Client: How can a nanobody cover exposed hydrophobic side chains while also satisfying the charged and polar groups around them? That is the problem at this largely helical site on a bacterial nucleoside 2-deoxyribosyltransferase.

Target: MAKIYVASSWRNSYQQDVVSFLRNEGHEVYDFTHPNGDMSYGFSWSSIDPNWKNWSTQQYKEALNHPIAQKGFDLDFNAMKWADVCVMVLPCGRSANTEAGWMKGAGKRVMVYSPKKEEPELMYKIYDFISDSMFRINDEINRV

Starting nanobody: EVQLVESGGGLVQAGGSLRLSCVASGIIVENNYMAWYRQPPGNERDWVATIFRSLISYADSVKGRFTVSRDNAKNTLYLQMNSLEPEDTATYYCWDRKNKIWGQGTLVTVSS

Here is the predicted structure of the unmutated complex.
Amino acid sequence: MAKIYVASSWRNSYQQDVVSFLRNEGHEVYDFTHPNGDMSYGFSWSSIDPNWKNWSTQQYKEALNHPIAQKGFDLDFNAMKWADVCVMVLPCGRSANTEAGWMKGAGKRVMVYSPKKEEPELMYKIYDFISDSMFRINDEINRV
Amino acid sequence: EVQLVESGGGLVQAGGSLRLSCVASGIIVENNYMAWYRQPPGNERDWVATIFRSLISYADSVKGRFTVSRDNAKNTLYLQMNSLEPEDTATYYCWDRKNKIWGQGTLVTVSS
């Protein structure tokens, strides 16, 4: 049994099944799409400013300090600190890669689930395990 | 009371196809970690494939030839076996990880 942070994209079609599978295996799992079980949660820049797509870098930097952004950040970052293992579910974007990288740098184990062919990424060499099988990833998580 | 009943085995020529079925009762197949195993004559059981919802994994020896699927309305797991080889000869079992229950098995014999 491990404390697991699942890193992925909102658009990833495997992410919910990965969360369910790991929970059924007896792990405690953070699901960023339902933080603390909140089925209605969804961070959006448009909640801060509907013109977010036109932001300058300075506006972007300032928006990171907005209470709405701070709440979303704290939910995910506190979970990253809480977890011992990251499972990064491909395909995913910049956020998931940043989260996995930080967690590896923080001394945590990082597993990469790649269910379909992906362009290779050299920097994934820093991670502990890469597989196209969540079942093999679960076995690796349970290895002492 | 969980029960798993395999069927669809038989004698088939090399290069042929068979579809195995595993009818489950006492569990909901979609919500459970289900697997296919096979036991060649005189050998240990070998893992073939695993399914949990959209998550599927295959043994290298069957990848590209075998396909696992599920019919949720019939609570049934399938193993479609194509391009069969004599080395695929075995008793095939479905398995429910949660309850650790095996079916009775269905024999597949592939003749050359």

Consultant: The structures and outcomes here are all computed, with no binding measurements behind them. Numbering is sequential along each chain, not by an antibody scheme. The binder's CDR2 loop lies against target Phe21 and Phe135, with target Asp17, Glu25 and Asp132 offering salt bridges around them.

Client: The first trial changes binder leucine 55 to lysine. The leucine rests against target Asp17, Val18, Phe21, Tyr113, Met134 and Phe135. What happens?

Consultant: The variant scores far below the start, with no reliable placement on the target. Burying a charge in this mostly hydrophobic pocket is probably costly, though shape may matter too.

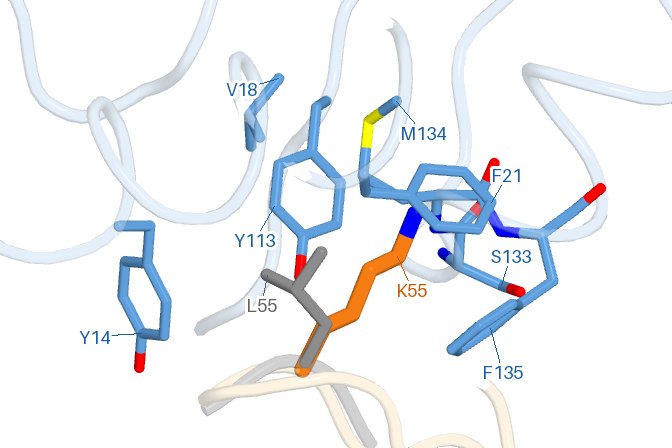
Leucine 55 to lysine, overlaid on the earlier pose, with the old side chain gray, the new one orange and target residues, including Phe21 and Met134, blue. Each close-up shows one of several predicted models, with close polar atoms joined by dashes; a bond that most other predictions lack is treated as absent in the text.

Client: What about phenylalanine 52 to glutamine? That CDR2 ring contacts target Ser20, Phe21 and Phe135.

Consultant: It is predicted to be beneficial and gives the new working design. Gln52 only grazes target Phe21, Asn24 and Phe135, so the contacts don't explain the gain. A polar group may suit this edge of the hydrophobic patch.

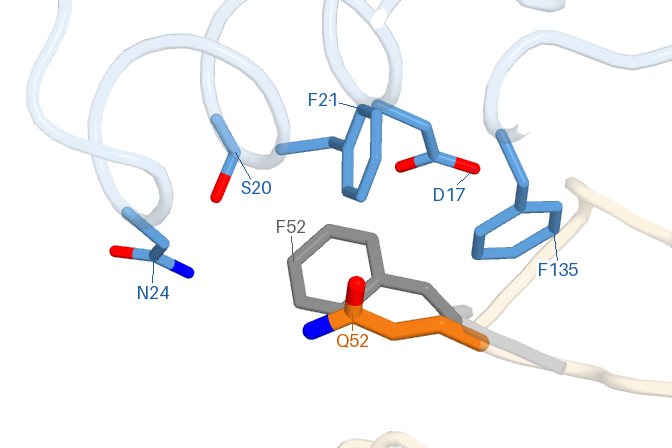
Phenylalanine 52 to glutamine, near target Phe21, Asn24 and Phe135.

Client: Next come serine 54 to valine and tyrosine 58 to glycine, both in CDR2. Ser54 touches target Tyr14 and hydrogen-bonds to target Asp17 through side chain and backbone. Tyr58 makes a backbone hydrogen bond with target Arg136.

Consultant: The pair is computed to be strongly unfavorable, leaving no dependable pose. Valine lacks serine's hydroxyl and glycine may loosen the backbone, so either could be responsible.

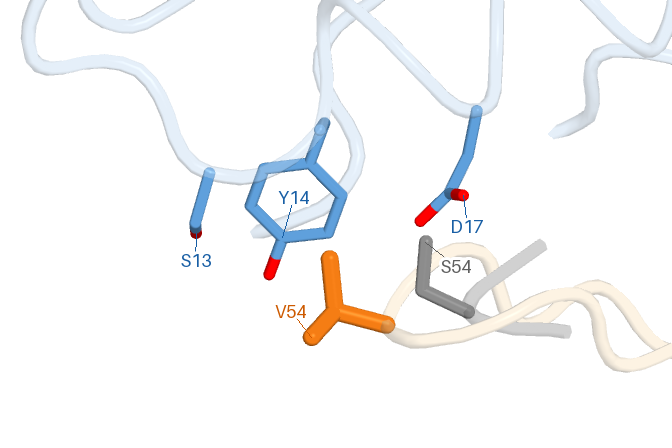
Serine 54 to valine, near target Tyr14 and Asp17.

Client: And at those same contacts, serine 54 to phenylalanine with tyrosine 58 to aspartate?

Consultant: That variant is much less likely to bind, by the model, and its placement is uncertain. A ring may crowd target Asp17, while losing the tyrosine could unsettle the binder's loop.

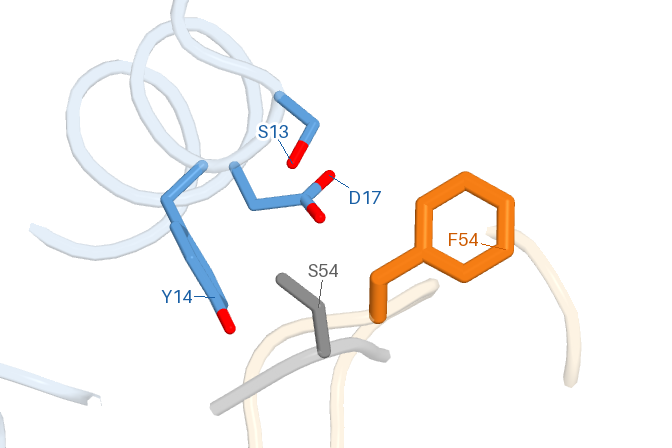
Serine 54 to phenylalanine, beside target Ser13, Tyr14 and Asp17.

Client: Suppose tyrosine 58 to asparagine accompanies arginine 97 to methionine. Tyr58 has its backbone bond, and Arg97, in CDR3, forms a salt bridge with target Glu25.

Consultant: This scores far below the working design, and no clear complex emerges. Methionine cannot keep the salt bridge, but that loss cannot be separated from the change at binder position 58.

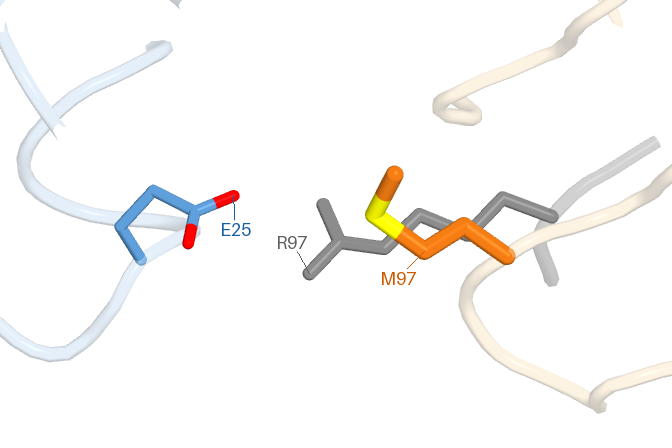
Arginine 97 to methionine, with target Glu25.

Client: How about leucine 55 to methionine, in the pocket, with alanine 59 to glutamate? Binder Ala59 just brushes target Arg136.

Consultant: Together they are expected to reduce affinity sharply, and the pose is unresolved. Methionine is hydrophobic but may fit less well than branched leucine. The glutamate could also contribute.

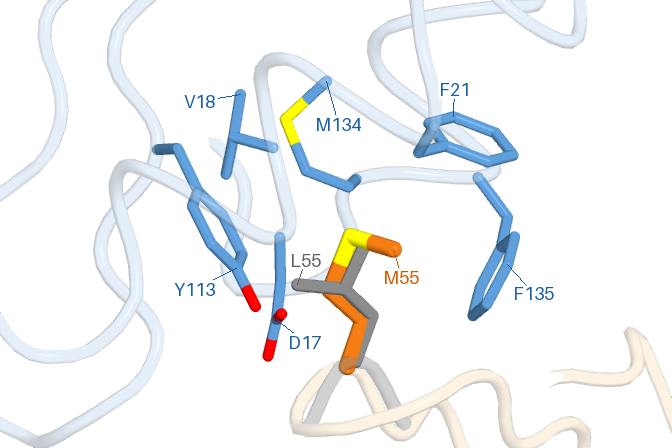
Leucine 55 to methionine, among target Val18, Phe21 and Met134.

Client: What of serine 54 to aspartate with arginine 97 to threonine, changing the partners of target Asp17 and Glu25?

Consultant: The combination is predicted to be highly deleterious, with no trustworthy contacts to inspect. Plausibly, one substitution sets two negative charges together while the other removes an attraction.

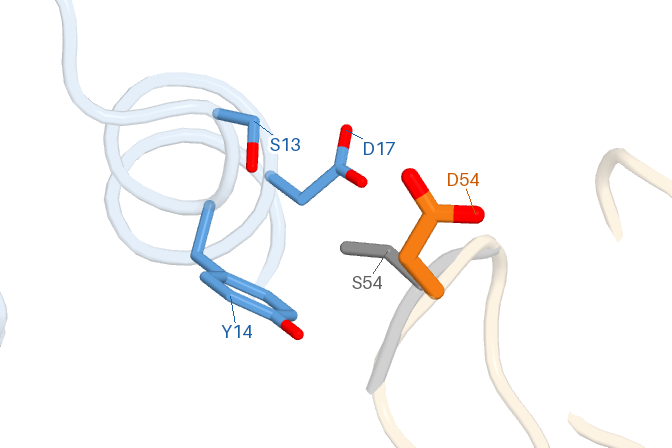
Serine 54 to aspartate, overlaid on the earlier pose near target Tyr14 and Asp17.

Client: Take leucine 55 to isoleucine with serine 57 to threonine. Binder Leu55 fills the pocket, while Ser57 hydrogen-bonds to target Ser133 and touches target Phe135.

Consultant: They score far below the working design, without a settled pose. Both keep their chemical character but add a branch next to the backbone, for which there may be no room.

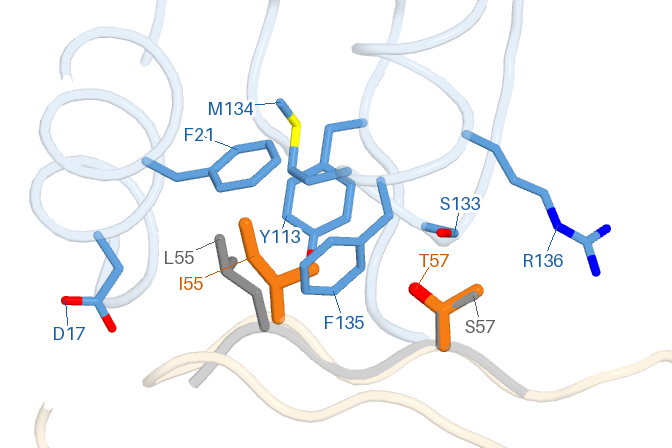
Leucine 55 to isoleucine and serine 57 to threonine, overlaid on the earlier pose near target Phe21, Ser133 and Phe135.

Client: And isoleucine 51 to glutamate with leucine 55 to glycine? Unlike the pocket leucine, binder Ile51 only skims target Phe135.

Consultant: By the model, binding becomes far less likely, and no position is well defined. Glycine would leave the pocket empty, and glutamate might disturb the loop's own packing.

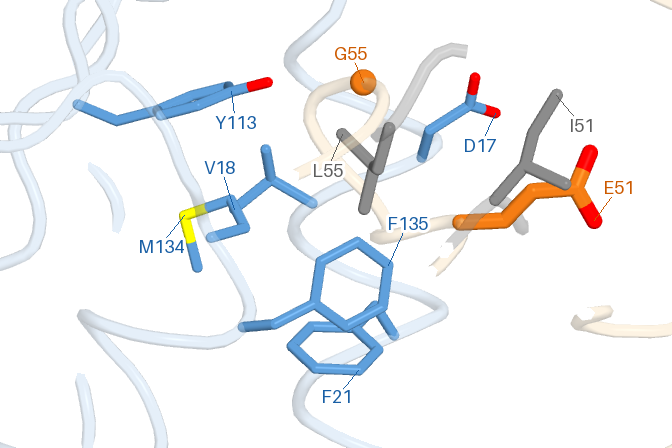
Leucine 55 to glycine and isoleucine 51 to glutamate, overlaid on the earlier pose near target Phe21 and Phe135.

Client: What does serine 54 to tyrosine do alone, where the serine meets target Tyr14 and Asp17?

Consultant: It is computed to be very unfavorable, with no reliable pose. Tyrosine's hydroxyl sits much farther from the backbone, so this position probably needs a small hydrogen-bond donor. That fits the valine, phenylalanine and aspartate variants too.

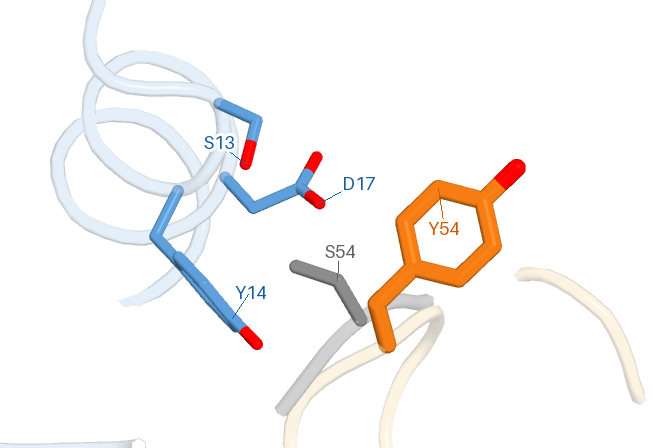
Serine 54 to tyrosine, beside target Tyr14 and Asp17.

Client: Now consider tyrosine 33 to glutamine with glutamine 52 to tyrosine. Tyr33, in CDR1, lies against target Phe21 and Phe135, and binder Gln52 lightly touches those and target Asn24.

Consultant: This pair is expected to enhance affinity greatly, and both substitutions join the working design. Tyr52 presses against target Ser20, Phe21 and Phe135 and hydrogen-bonds to Ser20 and Asn24, while binder Gln33 keeps contact with Phe135. Tyrosine may combine phenylalanine's packing with glutamine's polarity, although neither substitution is tested alone.

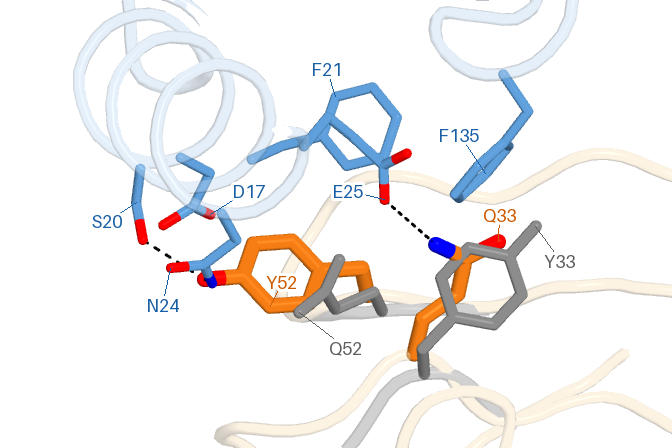
Glutamine 52 to tyrosine and tyrosine 33 to glutamine, near target Ser20, Phe21, Asn24 and Phe135.

Client: What follows from threonine 50 to tyrosine with leucine 55 to glutamine? Binder Thr50 rests on target Phe135, and Leu55, still in its pocket, also reaches target Tyr14.

Consultant: The variant scores far below the working design and cannot be placed with confidence. A polar amide likely suits the pocket poorly, and the larger ring could crowd target Phe135.

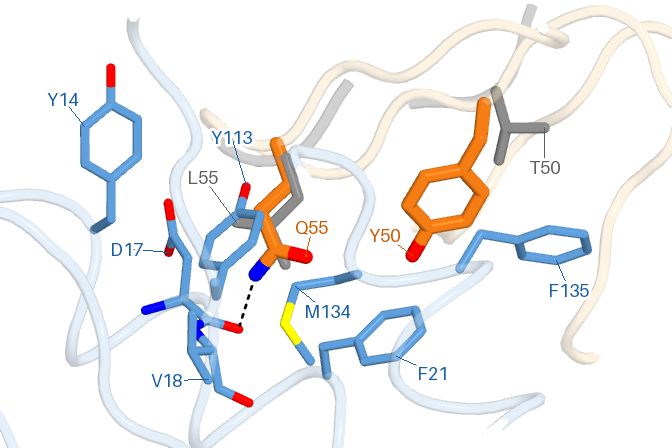
Leucine 55 to glutamine and threonine 50 to tyrosine, near target Phe21, Met134 and Phe135.

Client: How do serine 57 to aspartate and arginine 97 to lysine fare? The serine contacts target Ser133 and Phe135, and the arginine pairs with target Glu25.

Consultant: They are predicted to be beneficial and are carried forward. Asp57 keeps serine's contacts and adds a salt bridge with target Arg136, despite the nearby negative charge of target Asp132. Lys97 retains its salt bridge, and binder Lys63 no longer sits close to the like-charged Arg136. The new charge pairing may account for the gain.

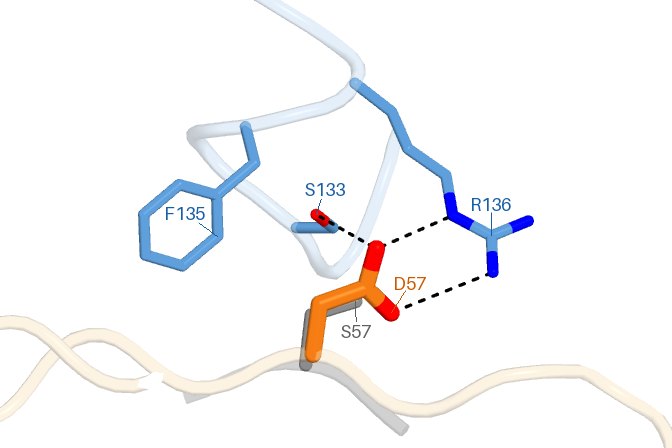
Serine 57 to aspartate, with target Ser133, Phe135 and Arg136.

Client: What about glutamate 30 to leucine with isoleucine 56 to valine? Glu30, in CDR1, has no consistent target contact, and Ile56, in CDR2, grazes target Asp132 and Phe135.

Consultant: The pair is predicted to be neutral, so the working design stays. Leu30 finds no steady partner and Val56 adds only a faint contact with target Ser133, suggesting both positions are peripheral.

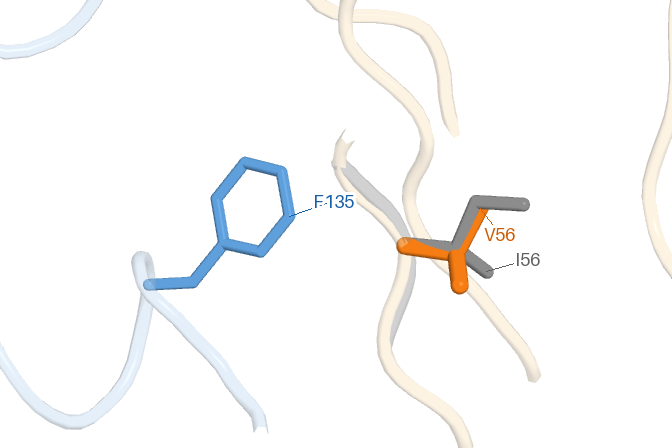
Isoleucine 56 to valine, near target Phe135.

Client: And isoleucine 56 to valine, at that light contact, with lysine 97 to arginine, opposite target Glu25?

Consultant: It scores about level with the working design and is not kept. Val56 again makes only glancing contacts, and Arg97 preserves the salt bridge. Either positive residue seems to serve, which points to binder Asp57 as the likelier source of the earlier gain.

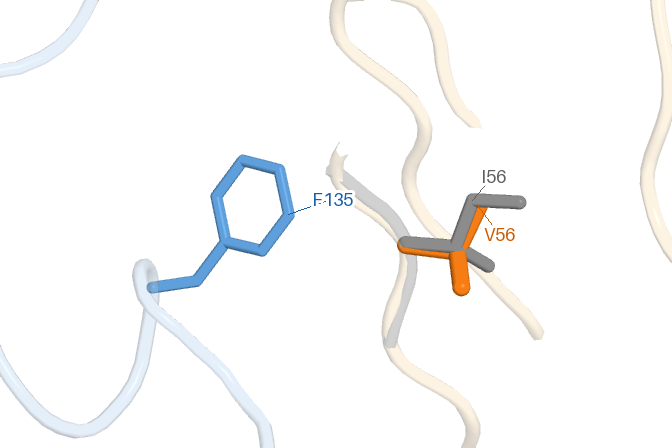
Isoleucine 56 to valine, beside target Phe135.

Client: Which design comes out best overall?

Consultant: The one carrying tyrosine 33 to glutamine, phenylalanine 52 to tyrosine, serine 57 to aspartate and arginine 97 to lysine. It scores far above the start, with a confidently predicted interface.

Its sequence is: EVQLVESGGGLVQAGGSLRLSCVASGIIVENNQMAWYRQPPGNERDWVATIYRSLIDYADSVKGRFTVSRDNAKNTLYLQMNSLEPEDTATYYCWDKKNKIWGQGTLVTVSS

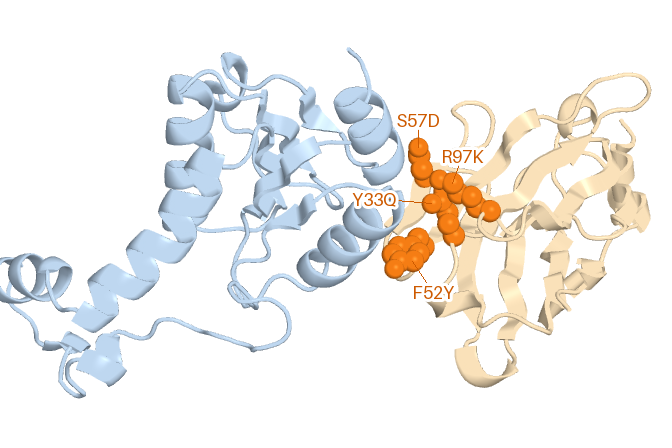
The final complex, with the target pale blue, the binder pale orange and side chains that differ from the start as orange spheres.

Client: So what does this target want from a binder?

Consultant: The predictions favor an interface carried by CDR2, with Leu55 in the hydrophobic pocket, small Ser54 bonded to target Asp17, and a polar-tipped ring at position 52 reaching target Ser20 and Asn24. Binder Thr50 and Gln33 help cover target Phe135, and in the final model Gln33 also hydrogen-bonds to target Glu25.

Around that core they favor complementary charges: binder Arg53 against target Asp17, binder Lys63 against target Asp132, lysine or arginine at binder position 97 against target Glu25, and binder Asp57 and Asp60 against target Arg136.

They argue against bulk at binder position 54 and charge at 55. Every other replacement of Ser54 or Leu55, and every loss of Tyr58 or of the charge at 97, also scores poorly, but those cautions are less certain because each comes from paired substitutions.